The target, an IS5 family transposase from Hymenobacter, poses two chemical problems at once. A strand edge offers backbone groups that need hydrogen-bond partners, while the largely nonpolar helix beside it offers a surface to be covered. A 71-residue minibinder has to fit both with one small fold. All structures and binding outcomes here are computational estimates, and none has been measured.

Target sequence: MGAALRHRPDARLSLGDARFDHPAGSSTFGGPKKSDPQTECLGRSQGGVSTKIHACVEAQGHAVRLIATMGQAGDTPQTLPLLAGLQPGKVLADTAYDSDENRAYCAEQGMEAVIPNRPNRVEPFALDQQTYRQRKKIEHFFGRLKQYRRLATRYEKTIVSFLGFWYIGAAMDWIT

Starting binder: MRKWRIDIERSEIPALNMWQLDVTLYSTDDGGEELESRTFDFLTEAPVTDADAEEFRVALQAAVDEYEAAQ

A model of the two together, with the target as the first chain:
């Protein structure tokens, strides 16, 4: 309901994800030792604690939806959750998002998949190259968030505080 | 001078086994009249309570207030 109430005639959404490692010692984070790894959305390796942030951004490159997953368990592209309740005309994503399931979903919802073919695809789809160049918006979004993330990483103590960092970054991106 | 206000609505999405925070950012002019609003949401497999959502809202509002004060 909330996503459907947007009613924005957004021509396109760009999907992507980025892994964020915690180079500050994991002993300074309270999350890995204090709670269930599932509920913390953190990777199982304490020396390499990481979270994957999946996002879709609108045509100007600002966040529409963020999803935080555990690093290893959540490494799979989150295409359907990212698009649930949204109705863009076009969905832009890199090759990692090319699957029969994703393309079928886009077709069923009346959305055009602007996604490059995986190398092993038997019957390749045409790619709108001009539109695909706009996918850089998602890369620029993560680039901006990574800069903010680096400044804040040394003080986060729980996954709840860590998730707060990402939506604060996305919100600040919208207002600046 | 533009001021940004933050509202967050928490909900559960059982079909995805996820929780959702709907974040609304809205701005007002010096007279308190709403100029614009923007929304995005945040989904997580980690359980998020109403208290967690309020903690997020407060932290976000403080960050926005600090940014605005530095302008």
């Amino acid at each position: 309901m909330g996503a459907a109430l947007r009613h924005r005639p957004d021509a396109r959404l760009s999907l992507g994800d980025a892994r964020f490692d915690h180079p500050a010692g994991s002993s300074t984070f309270g999350g890995p030792k204090k709670s269930d790894p599932q509920t913390e959305c953190l990777g199982r390796s304490q020396g390499g604690v990481s979270t994957k942030i999946h996002a879709c951004v609108e045509a100007q490159g600002h966040a529409v939806r963020l999803i935080a997953t555990m690093g290893q368990a959540g490494d799979t592209p989150q295409t359907l959750p990212l698009l649930a309740g949204l109705q863009p005309g076009k969905v832009l994503a890199d090759t990692a998002y090319d699957s029969d399931e994703n393309r079928a979903y886009c077709a069923e919802q009346g959305m055009e998949a602007v996604i490059p073919n995986r190398p092993n695809r038997v019957e390749p789809f045409a790619l709108d190259q001009q539109t695909y160049r706009q996918r850089k918006k998602i890369e620029h979004f993560f680039g901006r968030l990574k800069q903010y993330r680096r400044l804040a990483t040394r003080y986060e103590k729980t996954i709840v505080s860590f998730l707060g960092f990402w939506y604060i970054g996305a919100a600040m991106d919208w207002i600046t | 001078m533009r001021k940004w206000r933050i509202d967050i609505e928490r909900s559960e999405i059982p079909a995805l086994n996820m929780w959702q925070l709907d974040v609304t950012l809205y701005s007002t002019d010096d007279g308190g009249e709403e100029l614009e609003s923007r929304t995005f949401d945040f989904l997580t497999e980690a359980p998020v309570t109403d208290a967690d959502a309020e903690e997020f809202r407060v932290a976000l509002q403080a960050a926005v207030d600090e940014y605005e004060a530095a302008q």

The binder's third strand pairs with target V64, L66 and A68, and its sheet and helix meet the target helix around Y167. Each variant is built on the incumbent, the best design so far, and its substitutions carry forward only if it takes over.

D41N/P47I changes binder D41, which pairs with the backbone of target V64 and L66 and forms a salt bridge with R65, and P47, a loop residue with no lasting contact. Against the incumbent, it is predicted to lose on binding. Neither new residue holds the target, and the pose shifts. Asparagine could make the same backbone bonds, so the missing charge or the altered loop may be what unsettles the strand.

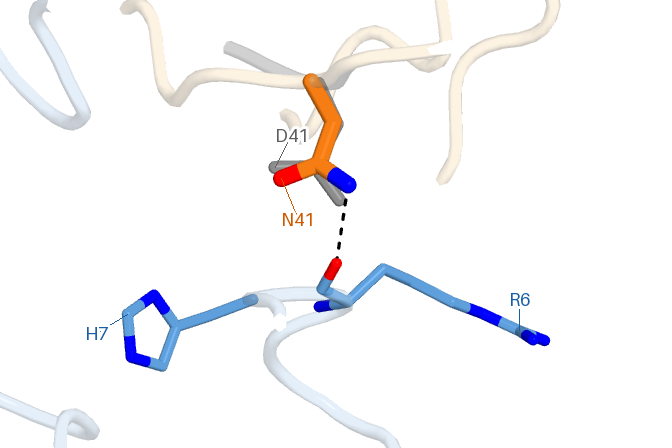
D41N near target R6 and H7, with the old binder laid onto the new pose, the old side chain gray, the new one orange and target residues blue. In every panel, a dashed line is a polar contact in that particular model; only those that persist from model to model count as bonds in the text.

F40A/F56L shrinks two binder aromatics: F40 lies against target V64, A170, A171 and W174, and F56, in the helix, against V160 and Y167. With this pair, the binder is expected to bind less avidly. L56 keeps both partners and adds target G164, whereas A40 reaches only V64. Lost packing at position 40 is the likelier cause, though it is not tested alone.

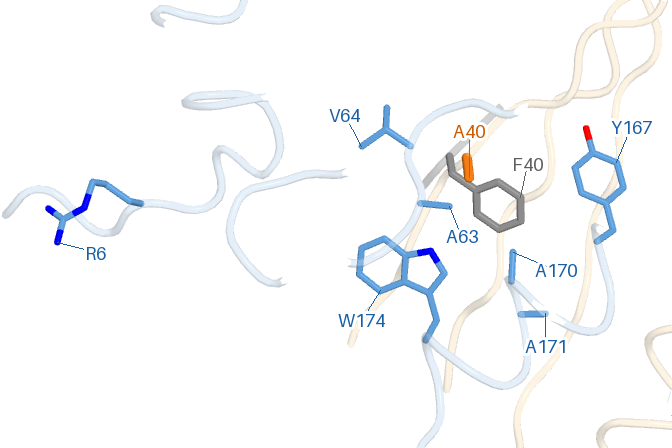
F40A among target V64, A170, A171 and W174.

R38E reverses the charge of a third-strand residue resting on target W174. The variant shows essentially unchanged predicted binding, so the starting design stays. E38 still touches W174, and in a shifted pose binder E45 gains bonds to target A68 and M70 while binder L16 leaves P81. Positive charge at position 38 seems dispensable here.

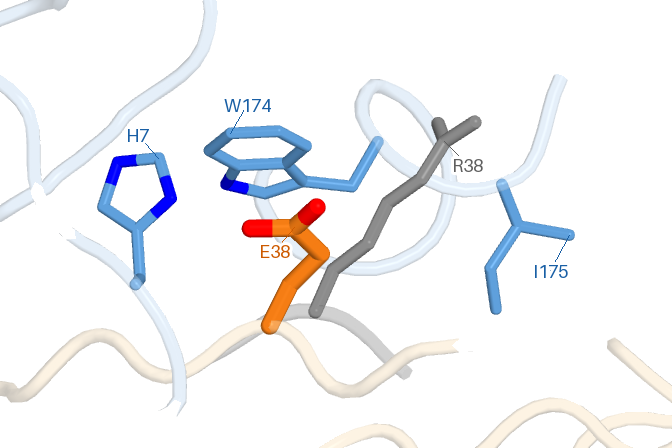
R38E beside target H7, W174 and I175.

F56Q puts an amide in place of the ring that covers target V160 and Y167. The variant's engagement with the target is predicted to intensify, and it becomes the incumbent. Q56 hydrogen-bonds to target S161, and binder V23 now meets Y167. A slimmer, polar side chain may suit this spot while letting the sheet settle against the tyrosine.

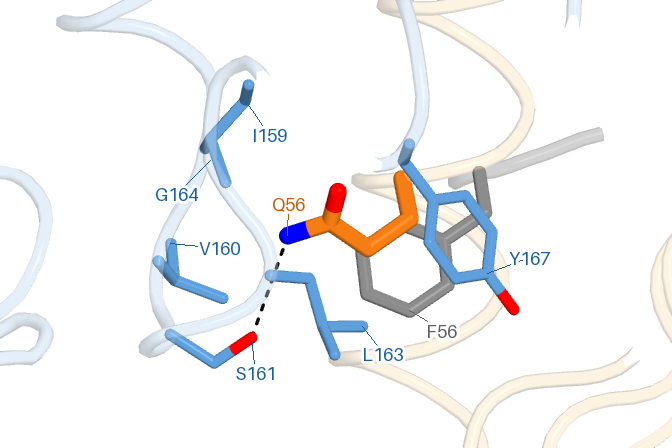
F56Q with target V160, S161 and Y167.

E36R/A46I alters a third-strand residue and a loop residue, neither in steady touch with the target. Against the incumbent, it is predicted to win on binding, and both substitutions are kept. R36 lies on target W174 and bonds to the backbone of W174 and I175, while I46 nestles against M70 and L163. The pose shifts, giving binder R38 a salt bridge to target E58 and costing Q56 its bond to S161. Arginine suits the free carbonyls at a helix end and isoleucine a nonpolar patch, so either could contribute.

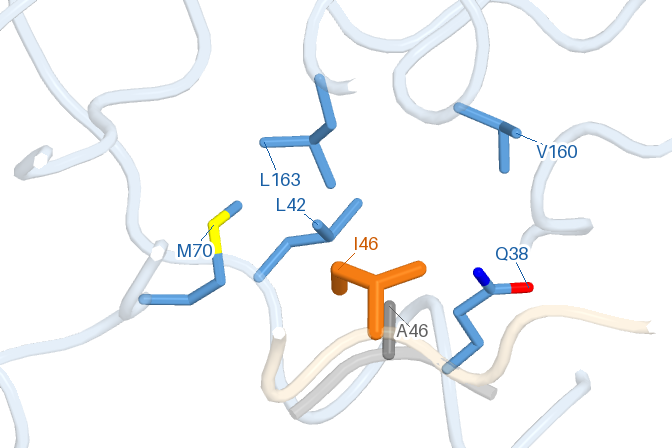
A46I near target M70 and L163, with the old binder laid onto the new pose.

In V23A/L43G/E45M, binder V23 starts against target Y167, L43 covers R65 and I67, and E45 touches T69 and bonds to the backbone of A68 and M70. With these substitutions, the binder is expected to bind far less avidly. A23 still meets Y167, but G43 retains only its backbone bonds, M45 merely grazes the target, and the pose moves. Glycine removes packing and favors strands poorly, which probably compounds the loss of the bonds at position 45.

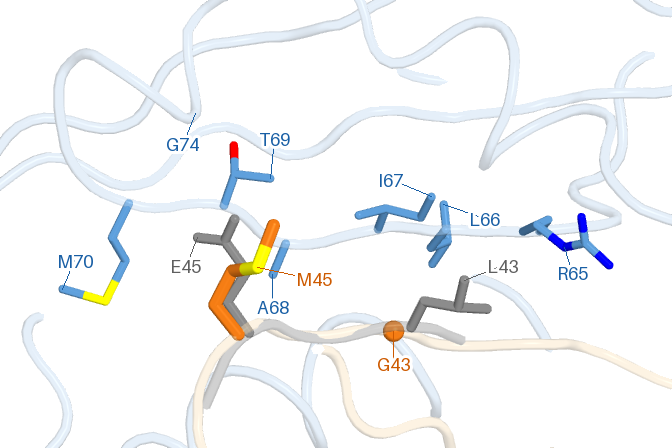
L43G and E45M along target R65 through M70.

R38K/L60I/Y67R replaces binder R38, which contacts target E58, W174 and the backbone of H62 and A63, and two helix residues: L60, on target I168, A171 and M172, and Y67, on M172, I175 and T176. The variant shows reduced predicted binding. K38 keeps only W174, I60 lies on Y167 and I168, and R67 keeps only M172. Binder W4 and R36 also let go of W174, suggesting a looser hold on the end of the target helix.

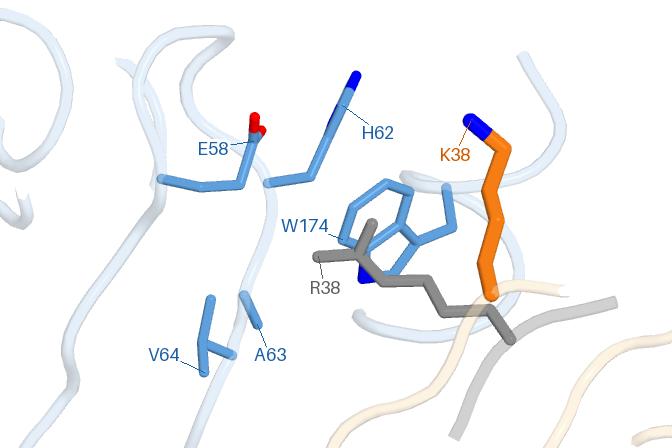
R38K with target E58, H62, A63 and W174.

R38F/L60I repeats the change to the leucine on target I168, A171 and M172, and puts a ring in place of the arginine that bridges to E58. Modelled engagement likely remains steady, and the incumbent stays. In a shifted pose, F38 rests on target W174 and I60 on Y167, I168 and A171. Since this variant tolerates both I60 and the loss of the salt bridge, Y67R becomes a suspect in the previous loss, although lysine at 38 is not cleared.

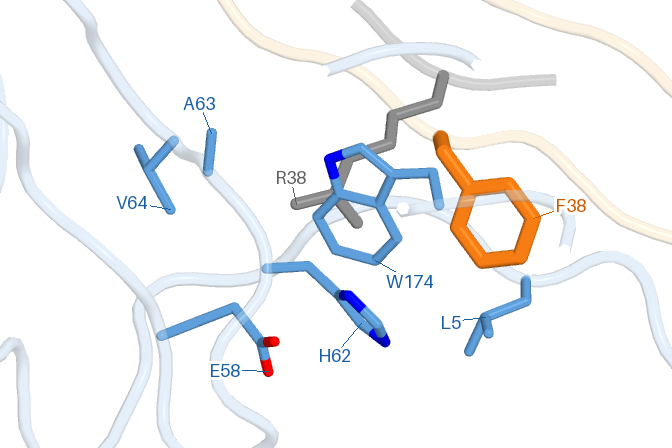
R38F with target E58, V64 and W174.

V23S/E45N adds a hydroxyl where binder V23 meets target Y167, and shortens and neutralizes the loop residue that contacts A68, T69 and M70. Against the incumbent, it is the predicted winner on binding and takes over. S23 hydrogen-bonds to Y167 while staying against it, N45 preserves the glutamate's contacts, and binder T44 gains a bond to the backbone of target A68. Satisfying the tyrosine's hydroxyl and firming the end of the paired strand are both plausible explanations.

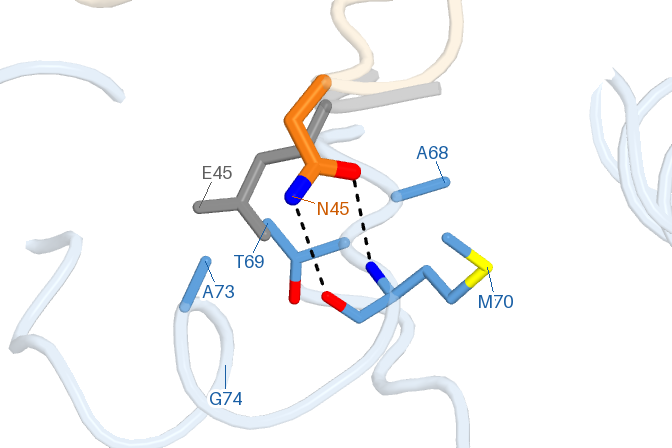
E45N beside target A68, T69 and M70.

L25M/R38K/F42W changes second-strand L25, which touches target A171, W174 and I175; R38, still bridged to E58; and third-strand F42, seated among target L66, A68, L163 and Y167. With all three, the binder is predicted to bind less avidly. M25 loses W174 and K38 the salt bridge. W42 keeps its neighbors and adds G164, but binder F40 gives up target A63, L66 and A170 while gaining A171. The larger ring may disturb nearby packing, though the blame could be shared.

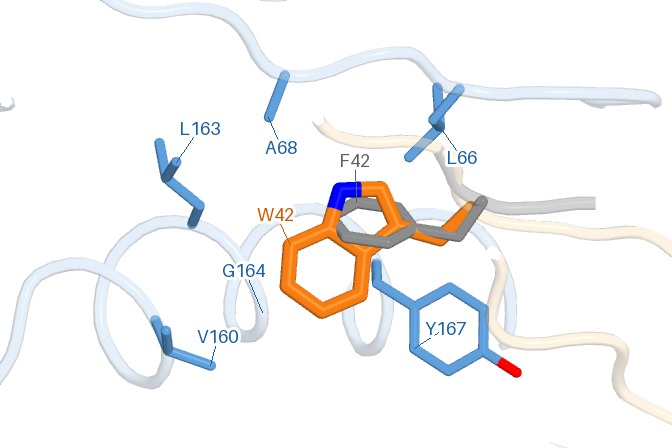
F42W among target L66, A68, L163, G164 and Y167.

L25Y/F42A enlarges the leucine near the end of the target helix and removes the ring seated between the target's strand and helix. The variant shows greatly reduced predicted binding. Y25 keeps target A171 and W174, but A42 touches only Y167, and binder I8 and S23 both lose that tyrosine. A hollow at the center of the interface is the probable reason, with any cost of Y25 unresolved.

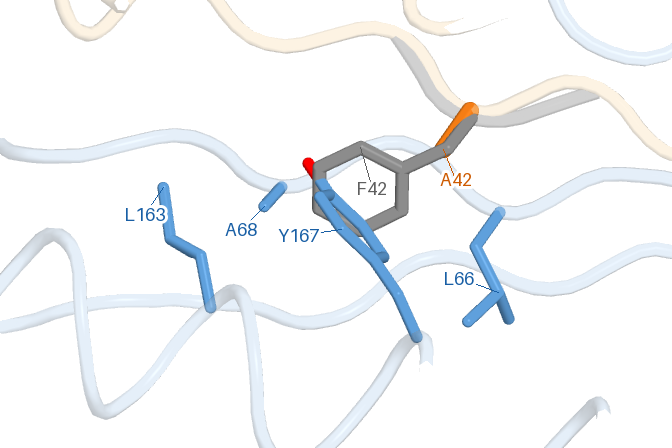
F42A with target L66, A68, L163 and Y167.

L25P/R38D substitutes two binder residues that both lean on target W174, one also reaching A171 and I175, the other E58 and A63. Engagement is predicted to fade sharply. Neither new residue keeps a stable contact, and the pose shifts. Proline lacks the amide hydrogen used in sheet pairing and may distort the second strand, while aspartate is short and could be repelled by target E58.

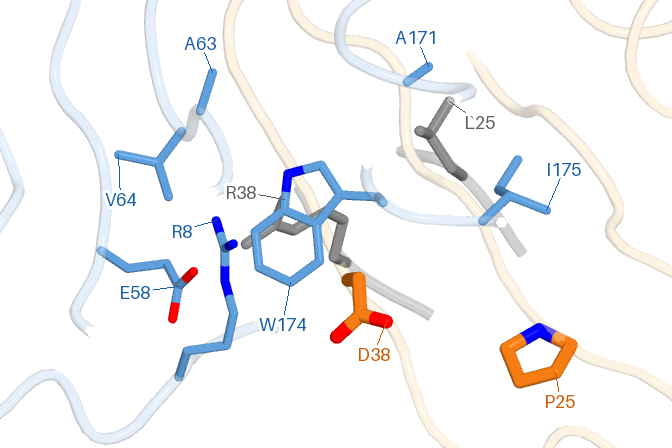
L25P and R38D with target E58, A171, W174 and I175.

T39N/P47G changes binder T39, which just brushes target V64, and the loop proline, which has no steady partner. Against the incumbent, it is expected to lose on binding. N39 gains hydrogen bonds to target R6 and R8, yet binder W4, L25 and R36 each lose a contact with W174. The new bonds apparently do not repay those losses, and glycine may also leave the loop too flexible.

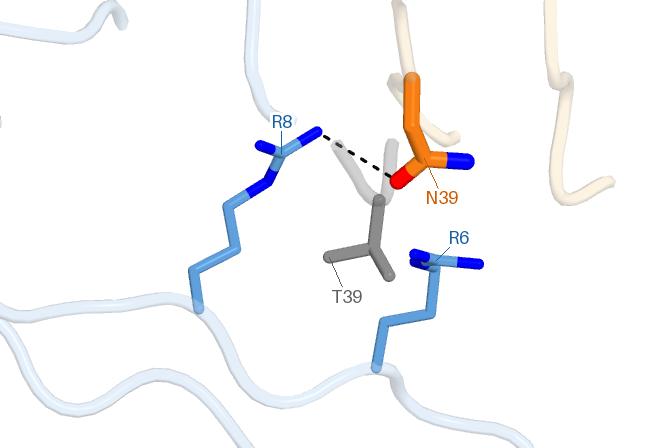
T39N near target R6 and R8.

L25K/L43F brings a charge to the leucine on target A171, W174 and I175, and a ring to the leucine lying across R65 and I67. With this pair, the binder is predicted to bind much less avidly. K25 touches only I175, F43 loses R65 and the backbone pairing with L66, and the pose moves. Lysine is probably a poor match for the nonpolar patch, and phenylalanine may fit the paired strands less well than leucine.

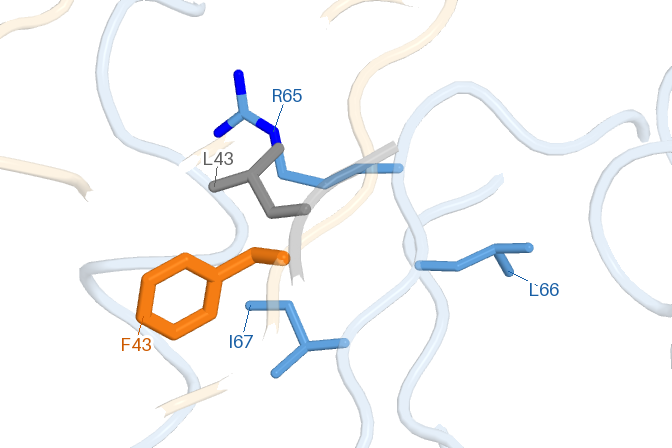
L43F against target R65, L66 and I67.

Q20R/V48I/D52F alters residues in the binder's second strand, loop and helix, none with a persistent target contact. The variant shows improved predicted binding and becomes the incumbent. F52 covers target V160, L163 and G164, whereas I48 only skims L163 and R20 finds no partner. Replacing a carboxylate with a ring beside this nonpolar surface is the most plausible source of the gain, though it is not isolated. The gain comes despite binder R38 losing its salt bridge to E58.

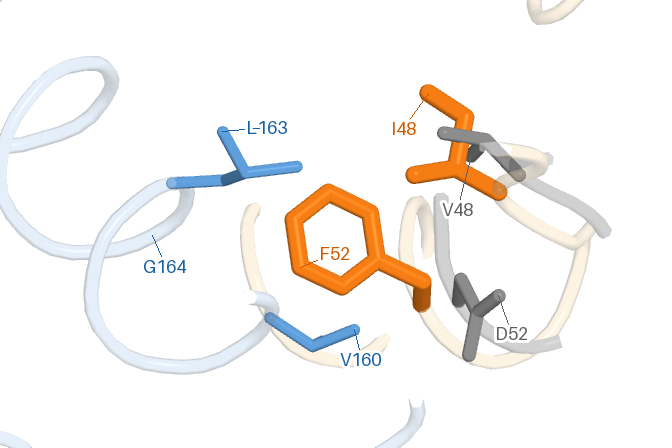
D52F and V48I with target V160, L163 and G164.

I48F/Q56A enlarges the loop residue that skims target L163 and trims the glutamine, which now rests on Y167. The variant's modelled engagement likely fades. F48 finds no stable contact and A56 still touches Y167, while binder I8 loses Y167 and W4 and L25 lose W174. The contacts at the substituted positions do not clearly explain the result.

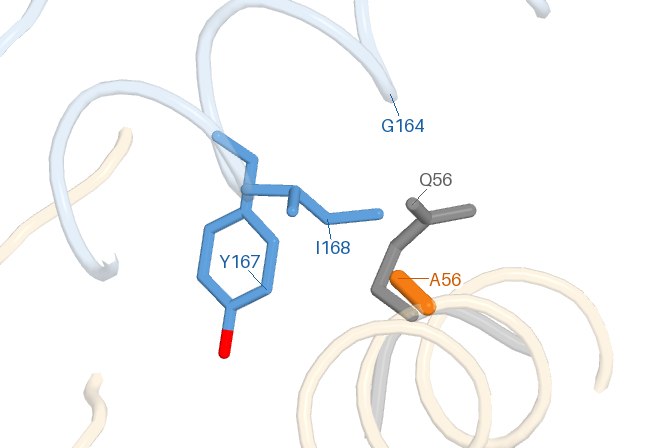
Q56A near target G164, Y167 and I168.

The best design overall is therefore the Q20R/V48I/D52F variant, which also carries F56Q, E36R/A46I and V23S/E45N. It is predicted to bind far better than the starting binder, and its interface is modelled with confidence.

Final binder: MRKWRIDIERSEIPALNMWRLDSTLYSTDDGGEELRSRTFDFLTNIPITDAFAEEQRVALQAAVDEYEAAQ

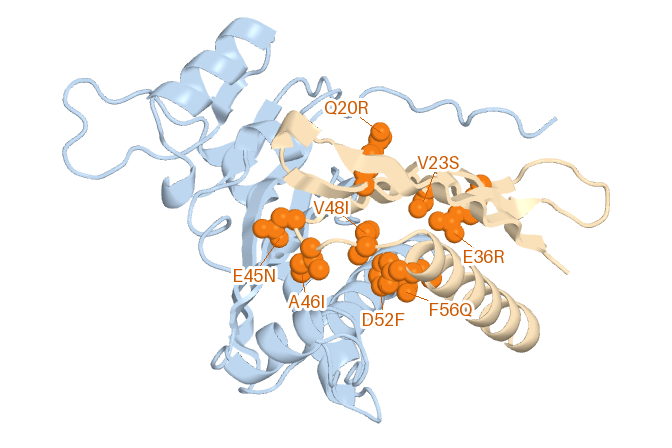
The final complex, with the target pale blue, the binder pale orange and side chains that differ from the start as orange spheres.

The predictions favor a binder that pairs with the target's strand edge from V64 to A68 and fills the space between that strand and the helix. On the binder, this means D41 opposite target R65, leucine at 43 across R65 and I67, phenylalanines at 40 and 42, and a polar residue at 45 that bonds to the backbone of target M70. Around that core they favor nonpolar I46 and F52 near target L163, a small hydroxyl at 23 for Y167, and glutamine over phenylalanine at 56, the only gain traced to a single substitution. Binder L25, R36, L60 and Y67 hold the far end of the target helix, while position 38 accepts several side chains that reach W174.

The changes to avoid, all inferred from combined substitutions, are shrinking binder 40 or 42, enlarging 42 or 43, putting glycine or proline into the contacting strands, neutralizing D41, and replacing L25 or P47. An extra hydrogen bond at the rim is not expected to help if established packing is lost along with it.